Researcher: The target is an ArpU family phage transcriptional regulator from Paenibacillus: MLLEAHVEVKDGDRHRVKQLLKAYPSMKAVVDISVWDHRVDQNAEYAGKCKAIERALEALPYEGKEILTRCFFEQKKDKYIYEFVLKIPKSTYDVYKSRAIHTMSSILKAANLI

The starting nanobody, numbered sequentially along its chain, is: QVQLVETGGGLVQPGGSLRLSCTASGFTFEDYAFYWVRQAPGKGLEWLSGIEVWSDTTSYARSVKGRFTISRDNAKNTLYLQMNSLQPDDTAVYFCVKLDWIPGRFGYSLYWGQGTQVTVSS

The predicted pose of the binder on its target:
């Protein structure tokens, strides 16, 4: 007997993904810059989170990866991204962004990071 | 040309306070995140604090949380570090760091100031 399990994405999960994506630049900088403090717990935790975020982003379609990295890492405004980077209508952009966050939520929840 | 210039370092007694400034030029200041990093004598680099493009998004290393406050003034192209309750082990060269993400990749470049010396001694 095999049970099929689906990871449900709830509104709180999408919020936690956004917070995690916003924190990625500083977590990555901590991992890359801080050579050593004797207490390395935080660096290992941050390195694991960064790697999981990177893998999840690589699983997205091109548009989703572009949107999330530009929005949360470069911290560009939505209008700049849909108008000048992707050159798509706002309505299409909103759909792509929502799908990207949903997929990230599913992946990161399955990995116990949200 | 990207330039970051730290000022405000100096000698201070234990328990004292200093405010570091980092004045930036050669780029659109408000578009970038900035970090404070220090290097104590004979030790490695220690990331201390960051402020993102969204200026209400800040972060701190555990060693300085509650004592140091990062802030920015986009109109003055200036990053600040308010340092309170300074102790001798806060003695270090303090660097302002600009983080520049590479679009579509998980890579970035770091641009460093020359640093400002902070010495905490009785």
């Amino acid at each position: 007997m095999l049970l099929e399990a689906h990871v449900e994405v709830k509104d709180g999960d999408r919020h936690r993904v956004k917070q995690l994506l916003k924190a990625y630049p500083s977590m990555k900088a901590v991992v890359d810059i801080s050579v050593w403090d004797h207490r390395v717990d935080q660096n290992a935790e941050y390195a694991g989170k960064c790697k999981a975020i990177e893998r999840a982003l690589e699983a997205l379609p091109y548009e989703g990866k572009e949107i999330l990295t530009r929005c949360f890492f470069e911290q560009k405004k939505d209008k700049y991204i849909y108008e000048f980077v992707l050159k798509i209508p706002k309505s299409t952009y909103d759909v792509y962004k929502s799908r990207a966050i949903h997929t990230m939520s599913s992946i990161l929840k399955a990995a116990n990071l949200i | 040309q990207v330039q970051l210039v730290e000022t405000g370092g100096g000698l201070v007694q234990p328990g004292g306070s200093l405010r570091l400034s980092c004045t930036a030029s050669g780029f659109t200041f408000e578009d970038y995140a900035f970090y404070w990093v220090r290097q104590a004598p004979g030790k490695g680099l220690e990331w201390l604090s960051g402020i993102e493009v969204w200026s209400d998004t800040t972060s701190y290393a555990r060693s300085v949380k509650g004592r140091f406050t990062i802030s920015r003034d986009n109109a003055k192209n200036t990053l600040y570090l308010q340092m309170n309750s300074l102790q001798p082990d806060d003695t270090a060269v303090y660097f302002c760091v600009k983080l520049d993400w590479i679009p579509g990749r998980f890579g970035y470049s770091l641009y460093w100031g020359q640093g400002t010396q902070v010495t905490v001694s009785s």

Modeller: Every structure and every effect on binding here is a computed prediction, not a measurement.

Researcher: What does W54L do? In the binder's CDR2, Trp54 rests against target Lys22, Phe72 and Gln75.

Modeller: Predicted binding is weaker, so the starting design remains the parent. Leu54 makes a backbone hydrogen bond to target Gln75 but loses the packing, probably because leucine cannot cover as much surface as the broad indole ring.

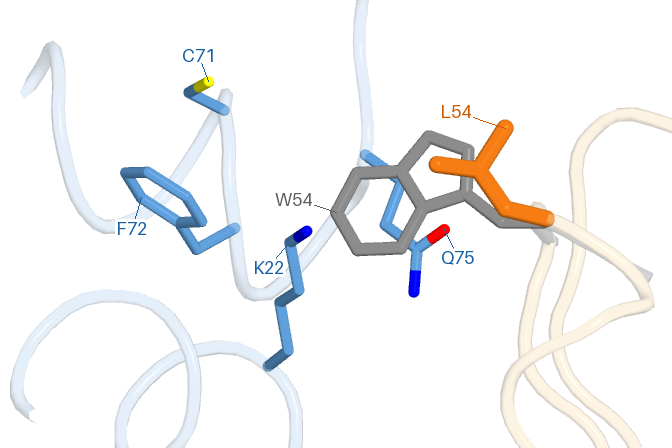
W54L, with the old side chain in gray, the new one in orange, and target Lys22, Phe72 and Gln75 in blue. In every panel, a dashed line is a polar contact in that particular model; the text goes by what most predictions agree on, which may be fewer bonds.

Researcher: Next door, binder Val53 touches target Gln75 and hydrogen-bonds to it through the backbone. How does V53G fare?

Modeller: It comes out behind in the prediction. Gly53 only grazes Gln75, and the hydrogen bonds from binder Glu52 to target Gln75 and binder Trp47 to target Ser34 disappear. Glycine's flexibility may loosen the loop.

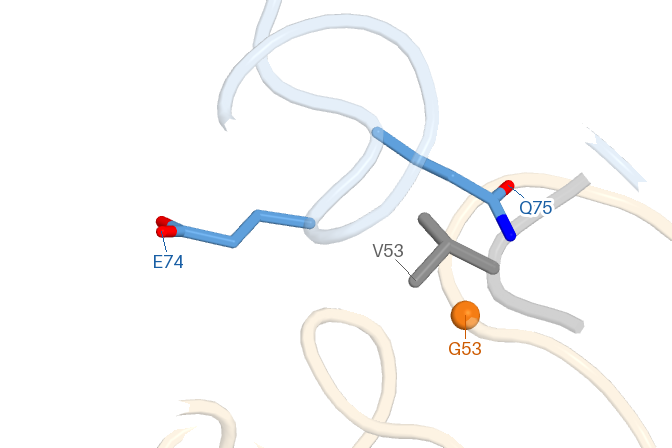
V53G beside target Glu74 and Gln75.

Researcher: In CDR3, Phe106 contacts target Glu54, Leu57, Glu58, Lys65 and Phe73. What about F106A?

Modeller: That is a predicted gain, and this variant becomes the parent. Ala106 sits against target Tyr24 and Phe73, with a backbone hydrogen bond to Tyr24, while binder Trp47 picks up target Ser26. The smaller side chain may let the loop settle closer, which seems worth more than a ring among largely charged neighbors.

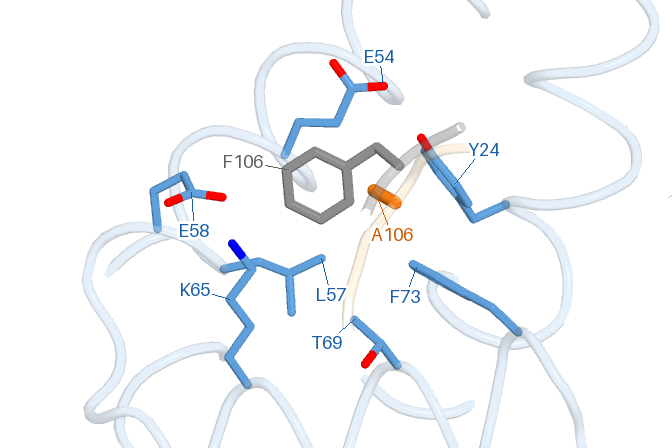
F106A with target Tyr24, Glu54, Leu57, Glu58, Lys65 and Phe73.

Researcher: And W101N? In this parent, CDR3's Trp101 lies against target Tyr24, Pro25, Phe73 and Glu74, and hydrogen-bonds to the Phe73 backbone.

Modeller: The predicted loss is large. The variant cannot be placed reliably on the target, so its contacts are unknown. A small, polar asparagine probably cannot span the two helical segments that the indole bridges.

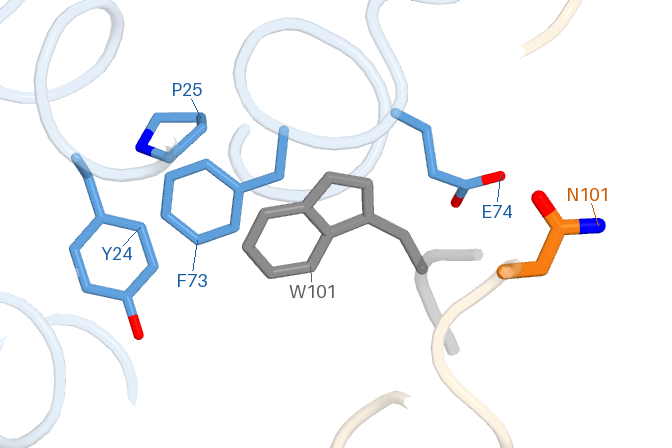
W101N laid onto the parent's pose, with target Tyr24, Pro25, Phe73 and Glu74.

Researcher: Binder Trp54 now touches target Lys22 and Gln75, with a backbone hydrogen bond to the latter. What happens with W54N?

Modeller: The substitution is computed to be unfavorable. Asn54 keeps only the backbone bond. Binder Glu52 also loses its hydrogen bond to Gln75, and binder Ala106 its contact with target Phe73. As with leucine, the missing ring surface is the likely cause.

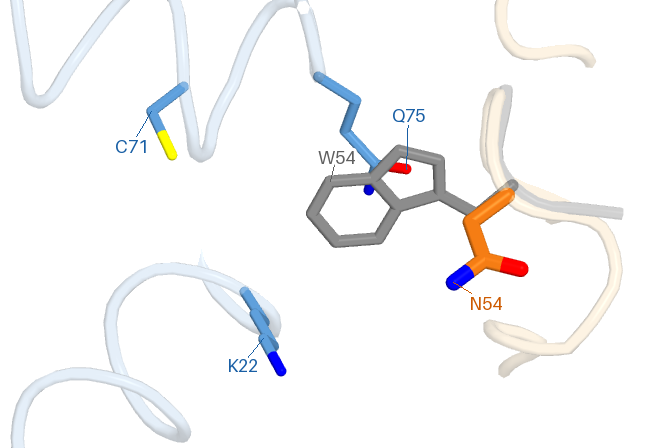
W54N near target Lys22, Cys71 and Gln75.

Researcher: CDR1's Tyr35 hydrogen-bonds to the backbone of target Pro25 and leans on Ala29. How does Y35N compare?

Modeller: It falls far behind the parent in the prediction. Asn35 hardly reaches Ala29. Binder Glu52 gains a hydrogen bond to target Ser26, but binder Trp47 and Leu110 lose target Ser26 and Ile33, respectively. Asparagine can form hydrogen bonds, yet it seems too short to replace tyrosine's.

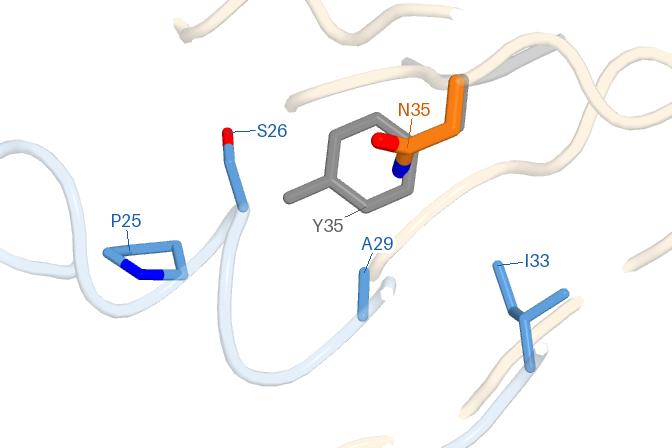
Y35N facing target Pro25, Ser26, Ala29 and Ile33.

Researcher: W54D puts a negative charge where binder Trp54 meets target Lys22 and Gln75. What is the result?

Modeller: It is predicted to impair binding. Asp54 retains the backbone bond to Gln75 but forms no salt bridge with Lys22, and binder Glu52 and Val53 lose their hydrogen bonds to Gln75. Aliphatic, polar and acidic replacements all shed the packing, which suggests that the large ring matters.

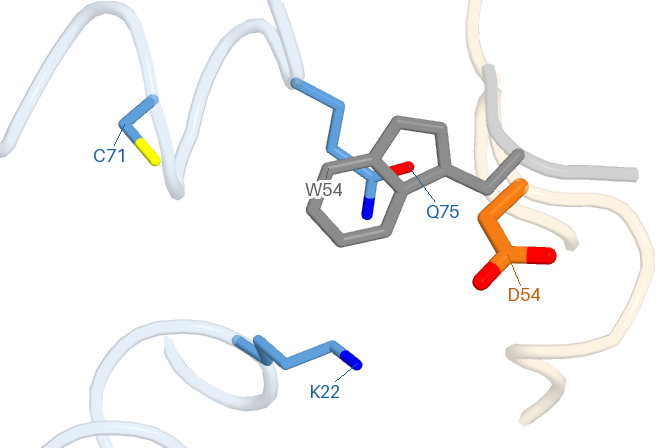
W54D alongside target Lys22, Cys71 and Gln75.

Researcher: What does W101V do, given binder Trp101's contacts with target Tyr24, Pro25, Phe73 and Glu74?

Modeller: Predicted binding is much weaker, and no dependable arrangement of the complex emerges. Hydrophobicity alone appears insufficient, since valine lacks both the reach and the flat face of an aromatic ring.

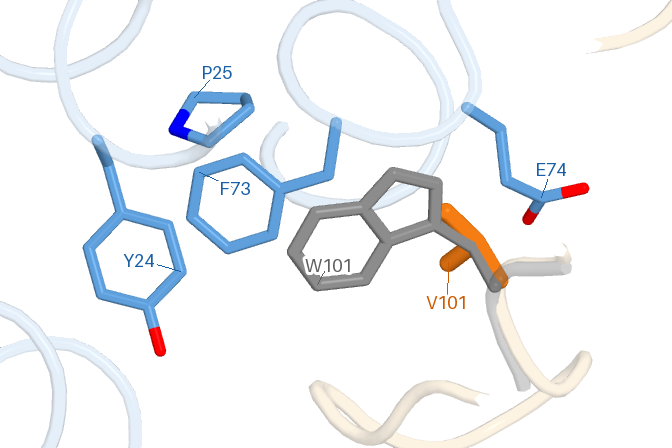
W101V superimposed on the parent's pose, with target Tyr24, Pro25, Phe73 and Glu74.

Researcher: Pro103 in CDR3 just brushes target Arg70 and Glu74. What comes of P103L?

Modeller: A large predicted loss, with the binder's placement left uncertain. Such faint contacts do not explain it. Proline restricts the backbone, so it may hold CDR3 in a shape that its neighbors need.

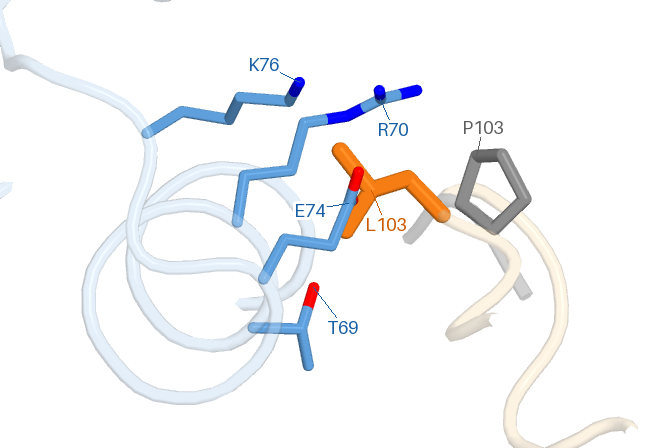
P103L laid onto the parent's pose, near target Thr69, Arg70, Glu74 and Lys76.

Researcher: Binder Gly104 lightly skims target Lys65, Glu66, Thr69, Arg70 and Glu74. And G104D?

Modeller: It is computed to be strongly unfavorable, and yields no trustworthy complex. The loop may need backbone angles that only glycine adopts easily, or aspartate may be crowded or repelled near the target's glutamates.

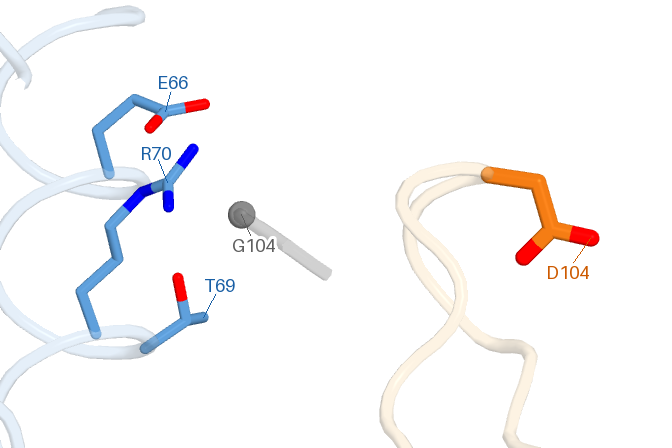
G104D overlaid on the parent's pose, beside target Glu66, Thr69 and Arg70.

Researcher: Back in CDR2, Glu52 both touches and hydrogen-bonds to target Gln75. How does E52L turn out?

Modeller: It is predicted to impair binding severely, and the binding geometry is unresolved. Leucine's side chain cannot accept a hydrogen bond from the glutamine amide, so this site probably needs a polar partner.

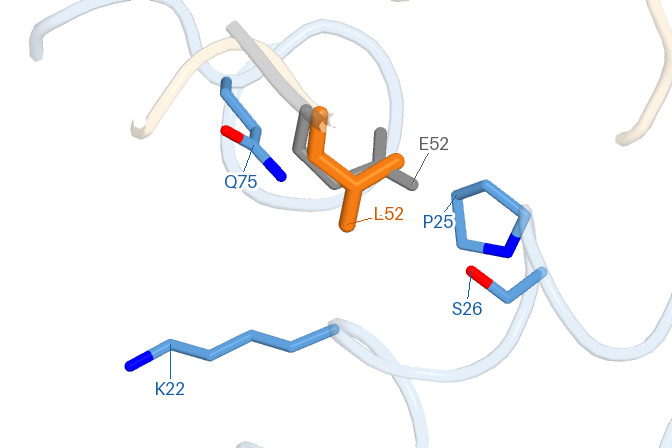
E52L with target Lys22, Pro25, Ser26 and Gln75.

Researcher: Leu110 in CDR3 contacts target Ile33. What does L110Y do?

Modeller: Predicted binding is much stronger, and this variant, which keeps F106A, becomes the parent. Tyr110 covers target Ala29, Asp32 and Ile33 and hydrogen-bonds to Asp32. The binder shifts, and its Tyr35 gains packing against target Pro25 and Ser26, plus a hydrogen bond to the Ser26 backbone. Some contacts go, including the backbone bonds from binder Trp47 to target Ser34 and binder Trp54 to target Gln75. Tyrosine plausibly suits this helix by offering a ring to its nonpolar face and a hydroxyl to its aspartate.

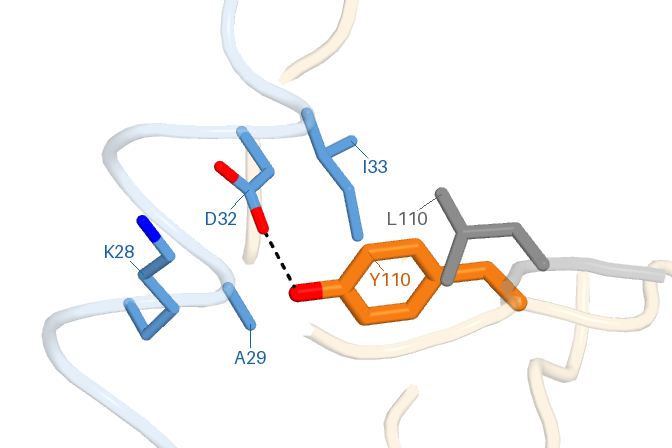
L110Y against target Lys28, Ala29, Asp32 and Ile33.

Researcher: Binder Tyr35 now lies on target Pro25, Ser26 and Ala29, bonding to the backbone of the first two. What about Y35W?

Modeller: It comes out far behind in the prediction. Trp35 loses those bonds and contacts target Ala29, Ile33 and Trp36, while binder Tyr110 loses Ala29 and Ile33. Despite gains elsewhere, the bulkier ring seems to compete with Tyr110. Taken with Y35N, this points to a need for tyrosine's particular length and hydroxyl.

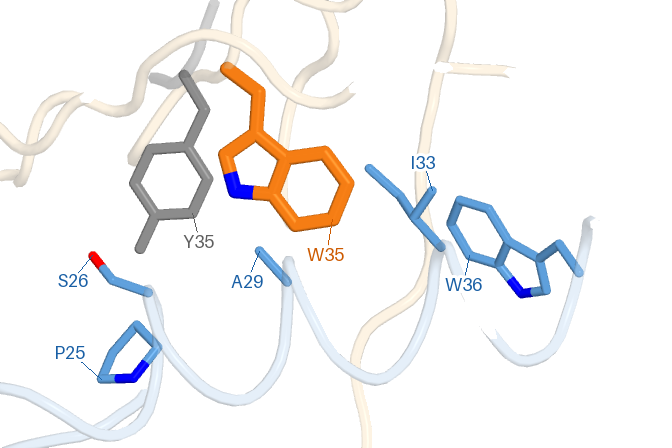
Y35W among target Pro25, Ser26, Ala29, Ile33 and Trp36.

Researcher: In the shifted parent, binder Trp101 rests on target Thr69, Phe73 and Glu74. How does W101F fare?

Modeller: Predicted binding is essentially unchanged, and the parent keeps tryptophan. Phe101 touches the same residues and target Arg70, and the binder's framework gains hydrogen bonds to target Ser34 and Val35. In this pose, a smaller aromatic ring apparently suffices.

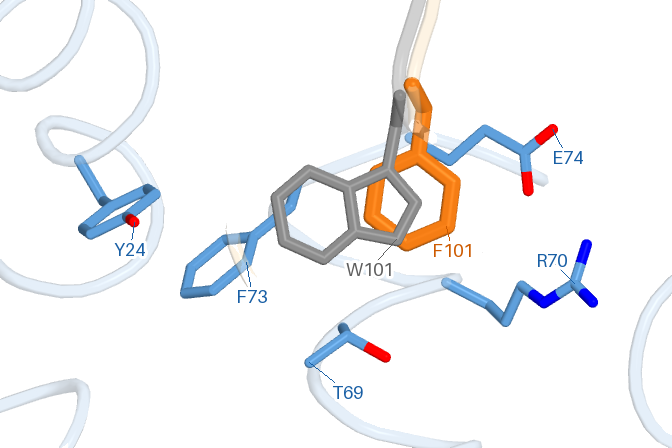
W101F with target Tyr24, Thr69, Arg70, Phe73 and Glu74.

Researcher: And W101I, replacing that same tryptophan against target Thr69, Phe73 and Glu74?

Modeller: That brings a large predicted loss. Ile101 holds only Glu74. Binder Tyr35 loses its packing on target Pro25 and its bond to Ser26, and binder Pro103 loses target Arg70. The framework gains seen with phenylalanine appear here too, so the ring is the likely difference.

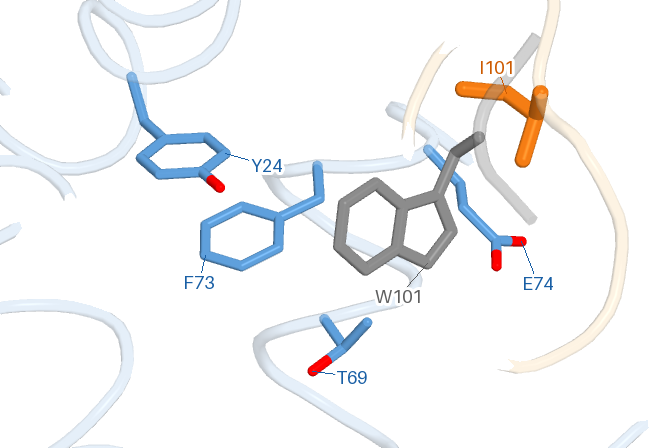
W101I near target Tyr24, Thr69, Phe73 and Glu74.

Researcher: Binder Val53 still contacts target Gln75 and bonds to it through the backbone. What does V53P do?

Modeller: It is computed to be highly unfavorable. Pro53 still touches Gln75, but its hydrogen bond is gone, as is that of binder Glu52. Proline has no backbone NH to donate and may also distort the loop. Like glycine, it seems to upset the geometry around Gln75.

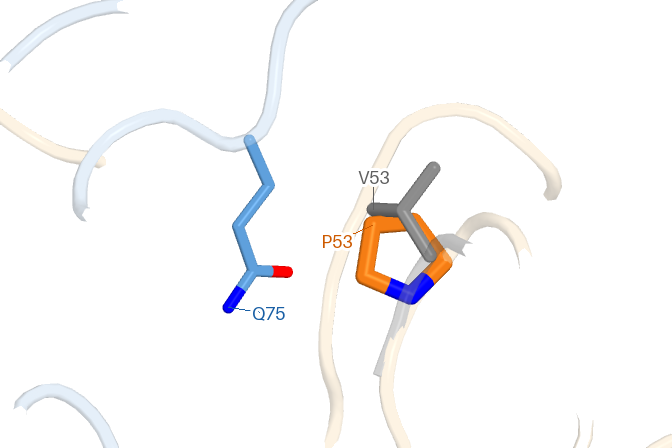
V53P beside target Gln75.

Researcher: Which design is best overall?

Modeller: The one carrying F106A and L110Y. It has a confidently modelled interface and much stronger predicted binding than the start: QVQLVETGGGLVQPGGSLRLSCTASGFTFEDYAFYWVRQAPGKGLEWLSGIEVWSDTTSYARSVKGRFTISRDNAKNTLYLQMNSLQPDDTAVYFCVKLDWIPGRAGYSYYWGQGTQVTVSS

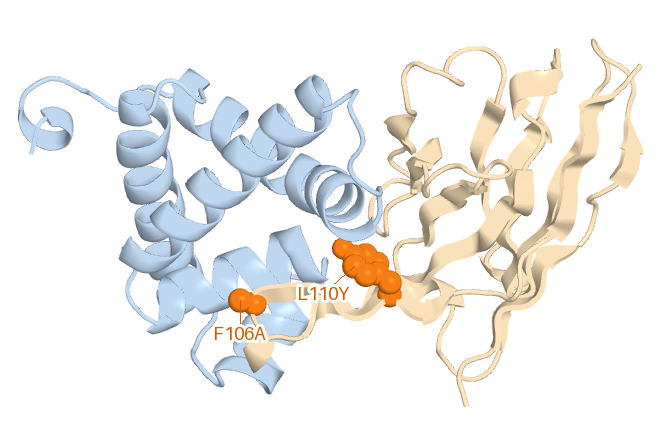
The final complex, with the target pale blue, the binder pale orange, and the F106A and L110Y side chains as orange spheres.

Researcher: What does this target want from a binder?

Modeller: Along the target helix from Pro25 to Ile33, the predictions favor tyrosines at binder positions 35 and 110, each combining packing with hydrogen bonding. Framework Val37, Leu45, Trp47 and Trp112 add nonpolar cover around target Val30 and Ile33, and binder Tyr108 bridges target Tyr24 and Phe73, though no variant tests these.

Against target Thr69, Phe73 and Glu74, they favor an aromatic residue at binder position 101, either tryptophan or phenylalanine. Further along CDR3, they prefer alanine to phenylalanine at 106, and keep Pro103 and Gly104, probably for loop shape. Around target Gln75, they favor binder Glu52 as a hydrogen-bond partner, Val53 with its backbone free to bond, and the broad ring of Trp54.

In the binder, the predictions argue against nonaromatic residues at 54 or 101, a shorter or bulkier residue at 35, leucine at 52, and glycine or proline at 53. They also warn against assuming that a loop residue with little contact is free to change.